A glutamate set on a strand, directly after two isoleucines, was the landmark of the surface examined here. It belonged to the target, a DUF1902 domain-containing protein from a Rhodothermaceae bacterium, and the binder was a nanobody (VHH) of 122 residues. No binding was measured; all structures and effects described here are computed predictions.

Target sequence: MARTYSVTISVYEDGTLAITDSDITGLIIEVSSTEELLAELPRVASELLRLNHGLTDKEIAEAALIPQIIPVDDSVHQQITTALLSLPRQLGACVDHSHSPQYA

Starting nanobody sequence: EVQLQASGGGFVQPGGSLRLSCAASGATFSPGPSGWFRQAPGKEREFVSAILVGNYELHYYADSVKGRFTISRDNSKNTVYLQMNSLRAEDTATYYCAWSDKGFGSYEDLYWGQGTQVTVSS

Residues were numbered sequentially along each chain, not by an antibody scheme. Every mutation was made in the binder, and each trial was built on and compared with the working design, the best sequence up to that point. The starting nanobody, which held that role at the outset, could not be placed on the target with confidence.

In trial 1, when L58M in CDR2 and Y107L in CDR3 were introduced, the predicted verdict for binding was impairment. The pair made one hydrophobic side chain more flexible and stripped the ring and hydroxyl from another. Neither parent nor variant had a reliable binding mode, so no contact explained the decline, and the pair was dropped.

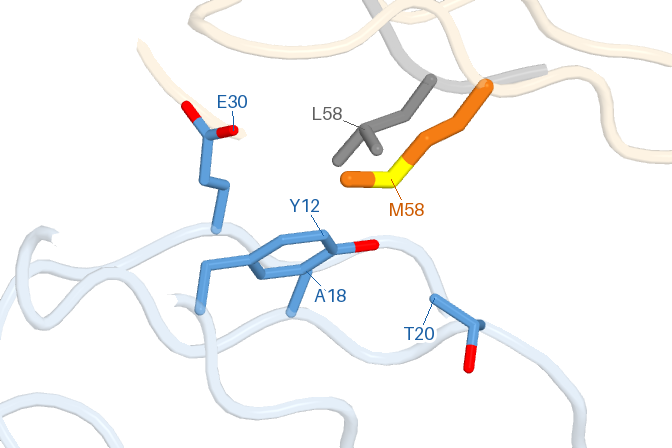
L58M is shown near target Y12, A18, T20 and E30, with the old side chain in gray, the new one in orange and target residues in blue. Here and below, any dashes link polar atoms that lie close in one sampled model; only those that persist from model to model count as bonds in the text.

Trial 2 modeled G54E, which appeared to impair binding to the target. It put a negative charge into CDR2 and removed the backbone freedom of glycine. The placement stayed uncertain, leaving the cause open, and G54 was retained.

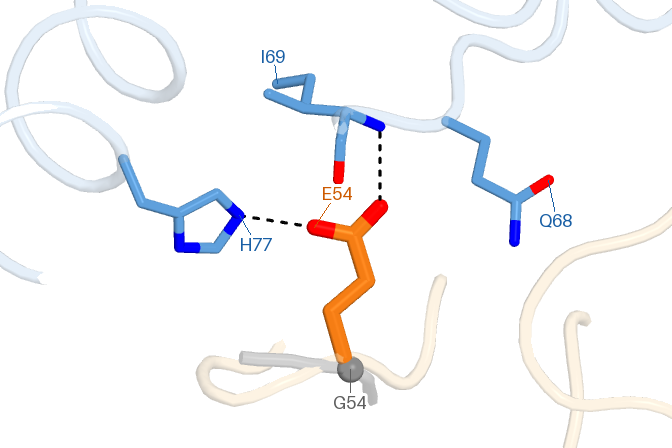
G54E is shown near target Q68, I69 and H77, with the old binder laid onto the new pose.

Taken on its own in trial 3, Y56S was predicted to disfavor binding. Serine preserved a hydroxyl at this CDR2 position but gave up the aromatic surface and reach of tyrosine. There were no dependable contacts to compare, and the tyrosine stayed.

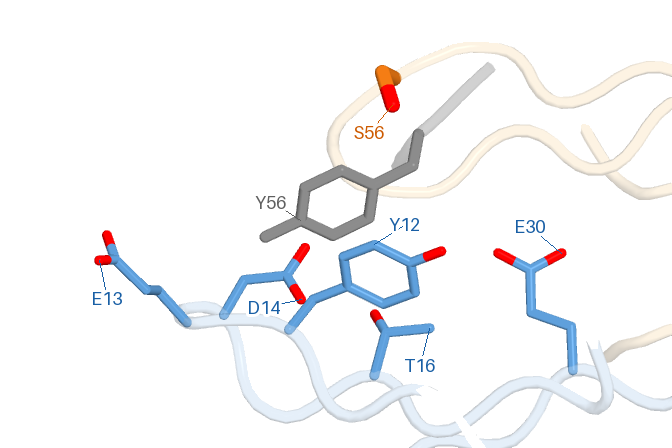
Y56S is shown near target Y12, E13, D14, T16 and E30.

With N55D and Y56F made together in trial 4, recognition of the target was expected to deteriorate. These conservative CDR2 changes turned an amide into an acid and deleted the neighboring hydroxyl. The complex remained ill defined, neither mutation could be singled out, and both were discarded.

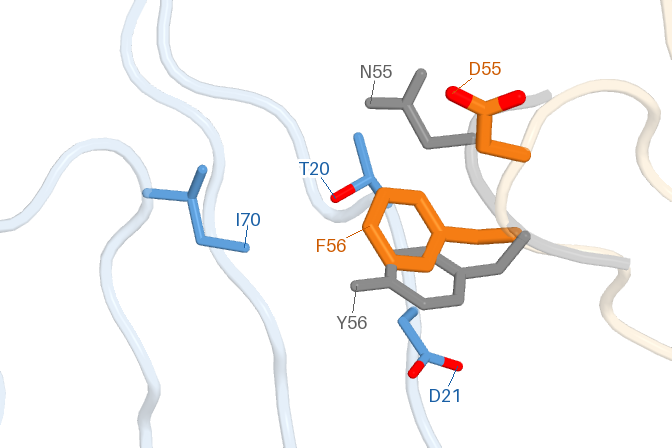
N55D and Y56F are shown near target T20, D21 and I70, with the old binder laid onto the new pose.

In trial 5, modeling suggested that Y56I in CDR2 with G103Q in CDR3 loosened binding relative to the working design. A branched aliphatic group replaced the ring, and a polar side chain replaced a flexible glycine. No trustworthy interface emerged to account for the result, and the pair was set aside.

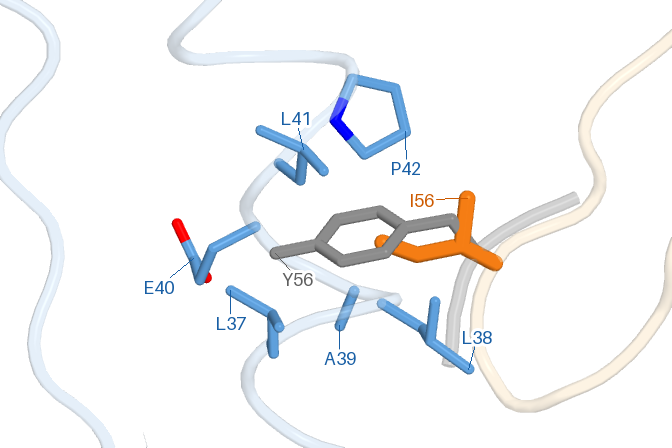
Y56I is shown near target residues L37 to P42, with the old binder laid onto the new pose.

Relative to the working design, G54N in trial 6 made the nanobody a poorer predicted binder. Asparagine is neutral and tolerates many glycine-like turn conformations, yet it failed as glutamate had. Charge alone therefore seemed an unlikely explanation, although the unresolved pose offered no other. The glycine was kept.

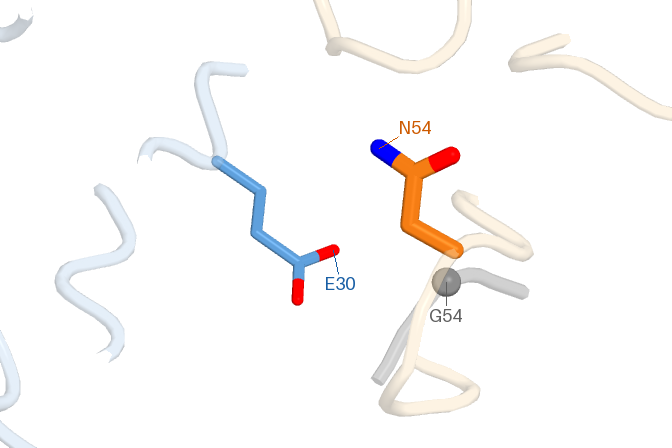
G54N is shown near target E30.

When trial 7 introduced N55Y and Y56I, the computed verdict was impaired binding. The pair in effect moved the CDR2 tyrosine back by one position and replaced a small polar group with hydrophobic bulk. The nanobody still found no definite position on the target, and neither change was adopted.

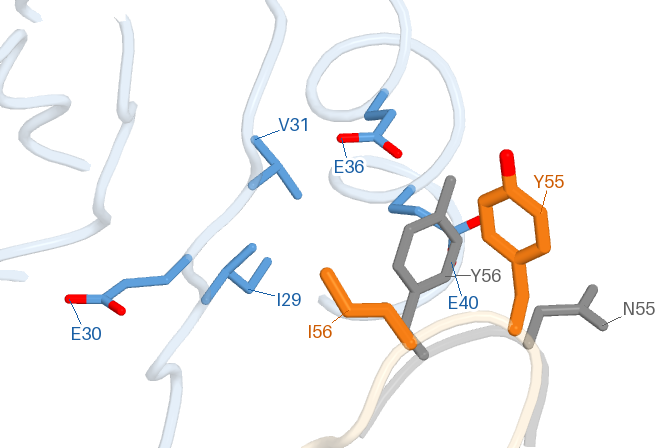
N55Y and Y56I are shown near target I29, E30, V31, E36 and E40, with the old binder laid onto the new pose.

What was modeled in trial 8 was Y56E with G103Q, and the combination appeared to weaken binding. An acid at position 56 thus did not rescue G103Q any more than isoleucine had. Without reliable contacts the loss could not be traced, and the starting sequence remained the working design.

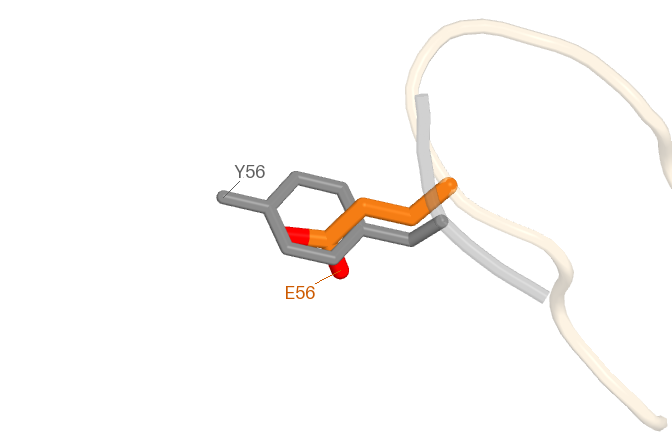
Y56E is shown with the old binder laid onto the new pose and no target residue close enough to be drawn.

By itself, P33V in trial 9 was predicted to favor binding. The nanobody now adopted a confident pose, in which the new CDR1 valine rested against target I28. Valine offers a compact hydrophobic surface well suited to isoleucine, and replacing proline also restores a backbone NH and relaxes a constraint on the loop. Either effect might have helped the interface settle. P33V was carried forward.

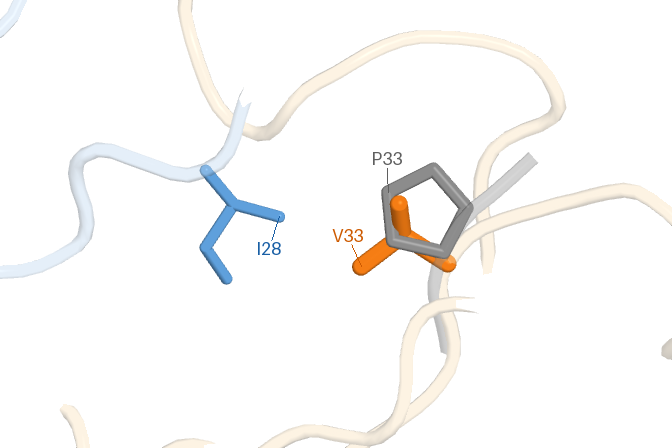
P33V is shown near target I28.

Once N55K was made in trial 10, predicted recognition of the target deteriorated. In the working design, this CDR2 asparagine hydrogen-bonded to target T16 and, through its backbone, to target E30. With lysine, the pose became uncertain again. A positive charge might seem attractive beside a glutamate, but the long side chain probably could not reproduce the short-range geometry of the amide. N55 was retained.

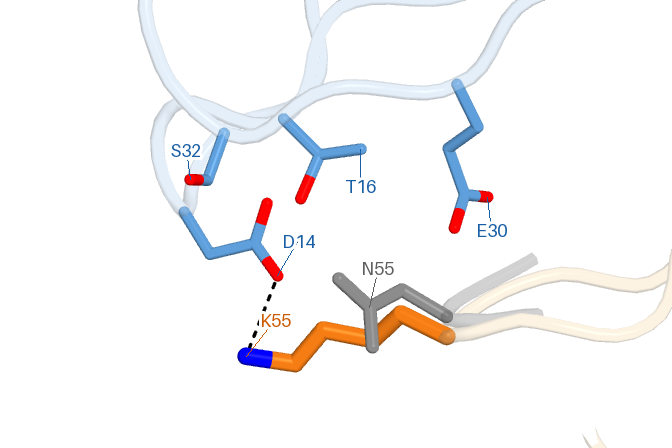
N55K is shown near target D14, T16, E30 and S32.

The complex modeled in trial 11 suggested that G105S tightened binding to the target. The CDR3 glycine had only grazed the helical target residues V44, E47, L48 and L51, whereas serine made firm contact with V44. Elsewhere, binder L58 came to lie against target T20. A side chain here plausibly filled a gap beside the helix and steadied the loop. G105S joined P33V in the working design.

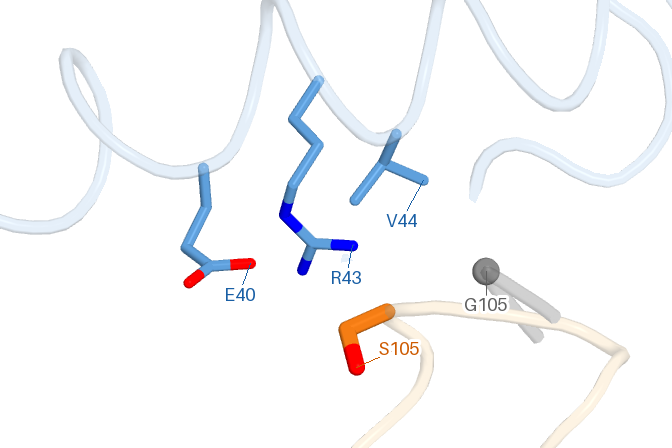
G105S is shown near target E40, R43 and V44, with the old binder laid onto the new pose.

Compared with the working design, Y56R in trial 12 gave a far poorer predicted binder. The tyrosine had lain against target Y12, D14 and T16, with a hydrogen bond to D14 and another from its backbone to target E30. The arginine variant could no longer be positioned reliably. In this background, a positive charge apparently did not make up for the lost ring, and the mutation was rejected.

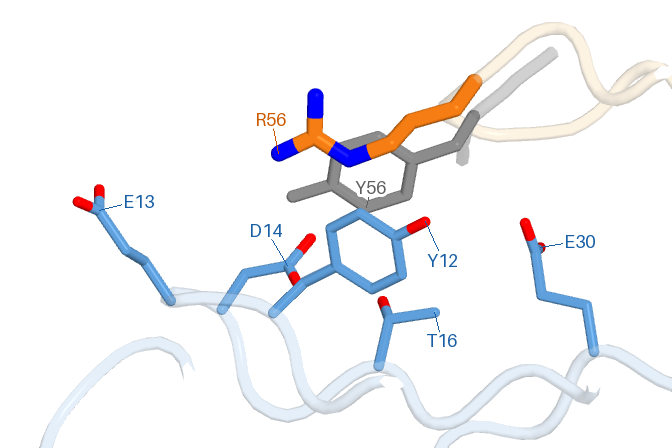
Y56R is shown near target Y12, E13, D14, T16 and E30, with the variant laid onto the earlier design's pose.

When L52I and K102L were introduced in trial 13, the predicted verdict was severe impairment. L52 in CDR2 had contacted target I28 and E30, while K102 in CDR3 had no steady partner, and the variant lost its defined pose. Branching closer to the backbone may have spoiled the fit at position 52, but an effect of K102L on CDR3 could not be excluded. Both were discarded.

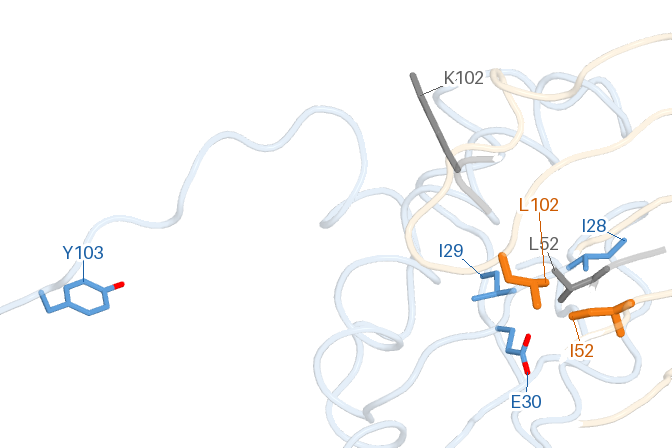
L52I and K102L are shown near the target's I28, I29, E30 and Y103.

Trial 14 modeled Y56L with Y107W, which appeared to impair binding greatly. Binder Y56 had engaged the target patch around Y12 and D14, while binder Y107 had leaned on target L48 and L51 and hydrogen-bonded to target N52. No dependable pose survived. Leucine has no polar side-chain group, and tryptophan is bulkier with its donor placed differently, so either could have been responsible. Both tyrosines stayed.

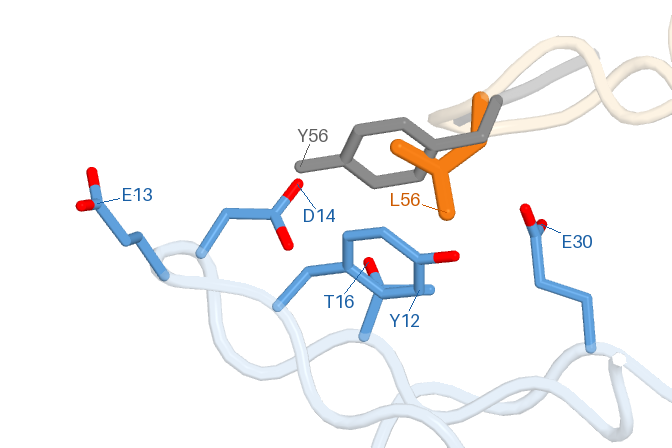
Y56L is shown near target Y12, E13, D14, T16 and E30.

Taken alone in trial 15, S105R appeared roughly binding-neutral in the model. Arginine touched target V44 as serine had, and formed no salt bridge despite the acidic residues of that helix. The position seemed to benefit from having a side chain, while extra length and charge added nothing evident. Serine was kept.

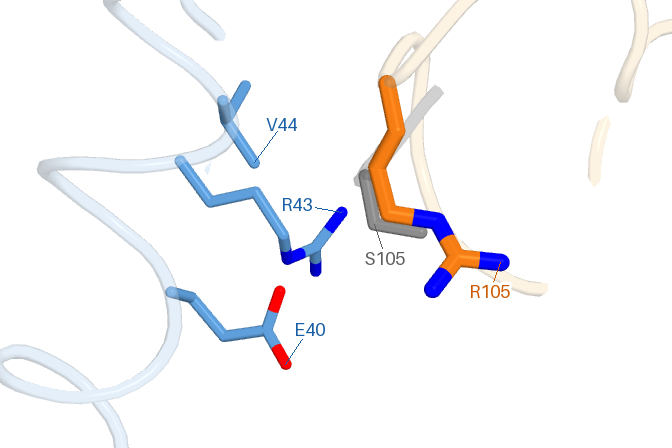
S105R is shown near target E40, R43 and V44.

With Y56F and F104R made in trial 16, recognition of the target was predicted to worsen. F56 still touched target Y12 but lost the hydrogen bonds and other contacts of the tyrosine. In CDR3, F104 had rested on target I28; arginine instead met target I29 and E40, forming a salt bridge with E40 while lying near the like charge of target R43. Binder G103 gained a backbone-to-backbone hydrogen bond with target E30, and binder S105 bonded to the backbone of target G26 and I28, whereas framework F47 left I28. The lost contacts, the repulsion or both presumably outweighed these gains, and the pair was dropped.

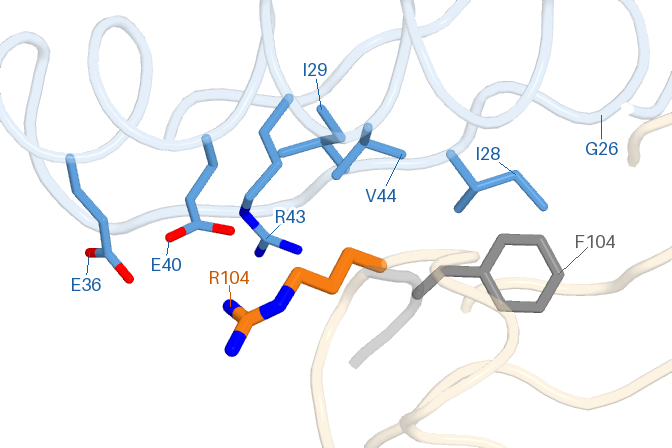
F104R is shown near target G26, I28, I29, E36, E40, R43 and V44.

In trial 17, the modeled complex suggested that Y56R with L58Y tightened binding substantially. Like the tyrosine before it, R56 contacted target Y12 and bonded through its backbone to target E30, but it now formed a salt bridge with target D14 and a hydrogen bond to target T16. Where L58 had reached only target T20, Y58 spread across Y12, A18, T20 and E30 and hydrogen-bonded to E30. Binder L52 also gained contact with target I29.

Since Y56R alone had failed badly in the same background, L58Y made the difference between the two trials. Its ring probably supplied an anchor that allowed arginine to exploit D14. L58Y was not tested alone, so whether arginine added to the benefit remained unknown. Both mutations were carried forward.

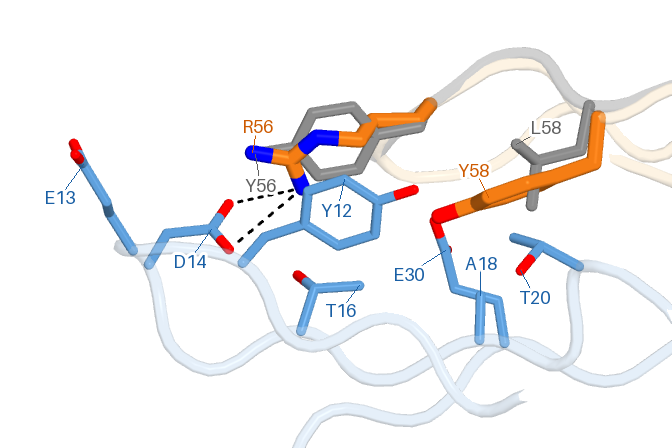
Y56R and L58Y are shown near target Y12, E13, D14, T16, A18, T20 and E30.

Relative to the working design, G103Y with F104Y in trial 18 made the nanobody a better predicted binder. Binder position 103, previously without a steady contact, formed a backbone-to-backbone hydrogen bond with target E30. The ring at 104 moved from target I28 to I29 and V44, and binder S105 bonded to the backbone of target G26 and I28. Binder F47 lost contact with I28, and binder L52 with I29.

CDR3 thus appeared to pair with the target strand. The same backbone bonds had arisen in trial 16 with glycine at 103, so they did not require tyrosine there. This time they came without a charge beside target R43 or a sacrifice in CDR2. The two mutations were not separated, and both were kept.

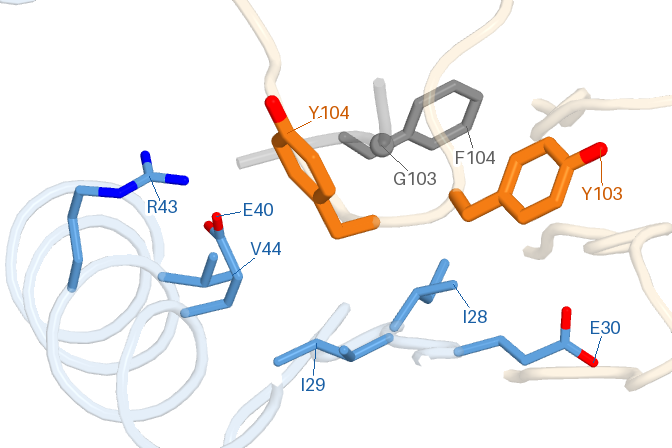
G103Y and F104Y are shown near target I28, I29, E30, E40, R43 and V44, with the old binder laid onto the new pose.

The best design overall carried P33V, Y56R, L58Y, G103Y, F104Y and G105S. It had a confidently modeled interface and was predicted to bind far better than the starting nanobody.

Final sequence: EVQLQASGGGFVQPGGSLRLSCAASGATFSPGVSGWFRQAPGKEREFVSAILVGNREYHYYADSVKGRFTISRDNSKNTVYLQMNSLRAEDTATYYCAWSDKYYSSYEDLYWGQGTQVTVSS

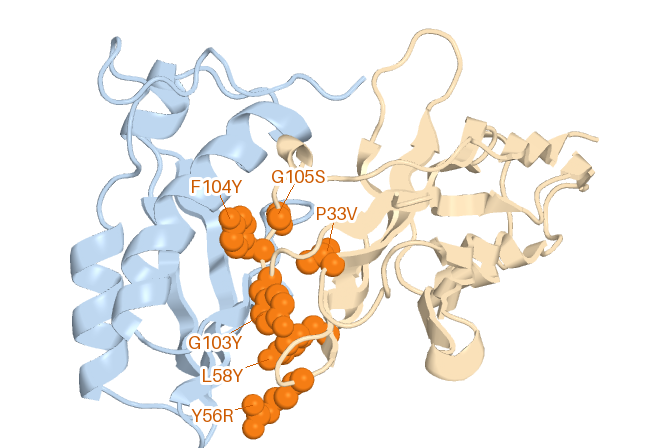
The final complex is shown with the target in pale blue, the binder in pale orange and the side chains that differ from the start as orange spheres.

The predictions favored a binder centered on the target strand from I28 to E30. Target I28 was best met by hydrophobic groups, namely binder V33, L52 and framework Y60, the last also bonding to the backbone of target I19. Framework F47 covered target T25 and G26. Target E30 took hydrogen bonds from the binder backbone at 55, 56 and 103 and from Y58. On the neighboring strands and loop, the models preferred a short amide at 55 for target T16, and tyrosine at 58 over target Y12, A18 and T20. Position 56 suited a group able to bond to target D14, either tyrosine or, with Y58 present, arginine.

Toward the helix, the favored CDR3 had a neutral aromatic ring at 104 against target I29 and V44, and serine at 105 to touch target L48 and pair with the strand, although arginine had been tolerated there. Tyrosine at 107 covered the target's L48 and Y103 and bonded to its N52. The predictions argued against proline at 33, lysine at 55, arginine at 56 alongside L58 and, on weaker evidence, replacing G54. L52I, Y107W, removal of the polar group at 56 and a positive charge near target R43 also warranted caution, although in a well-defined interface each was tried only as part of an unfavorable pair.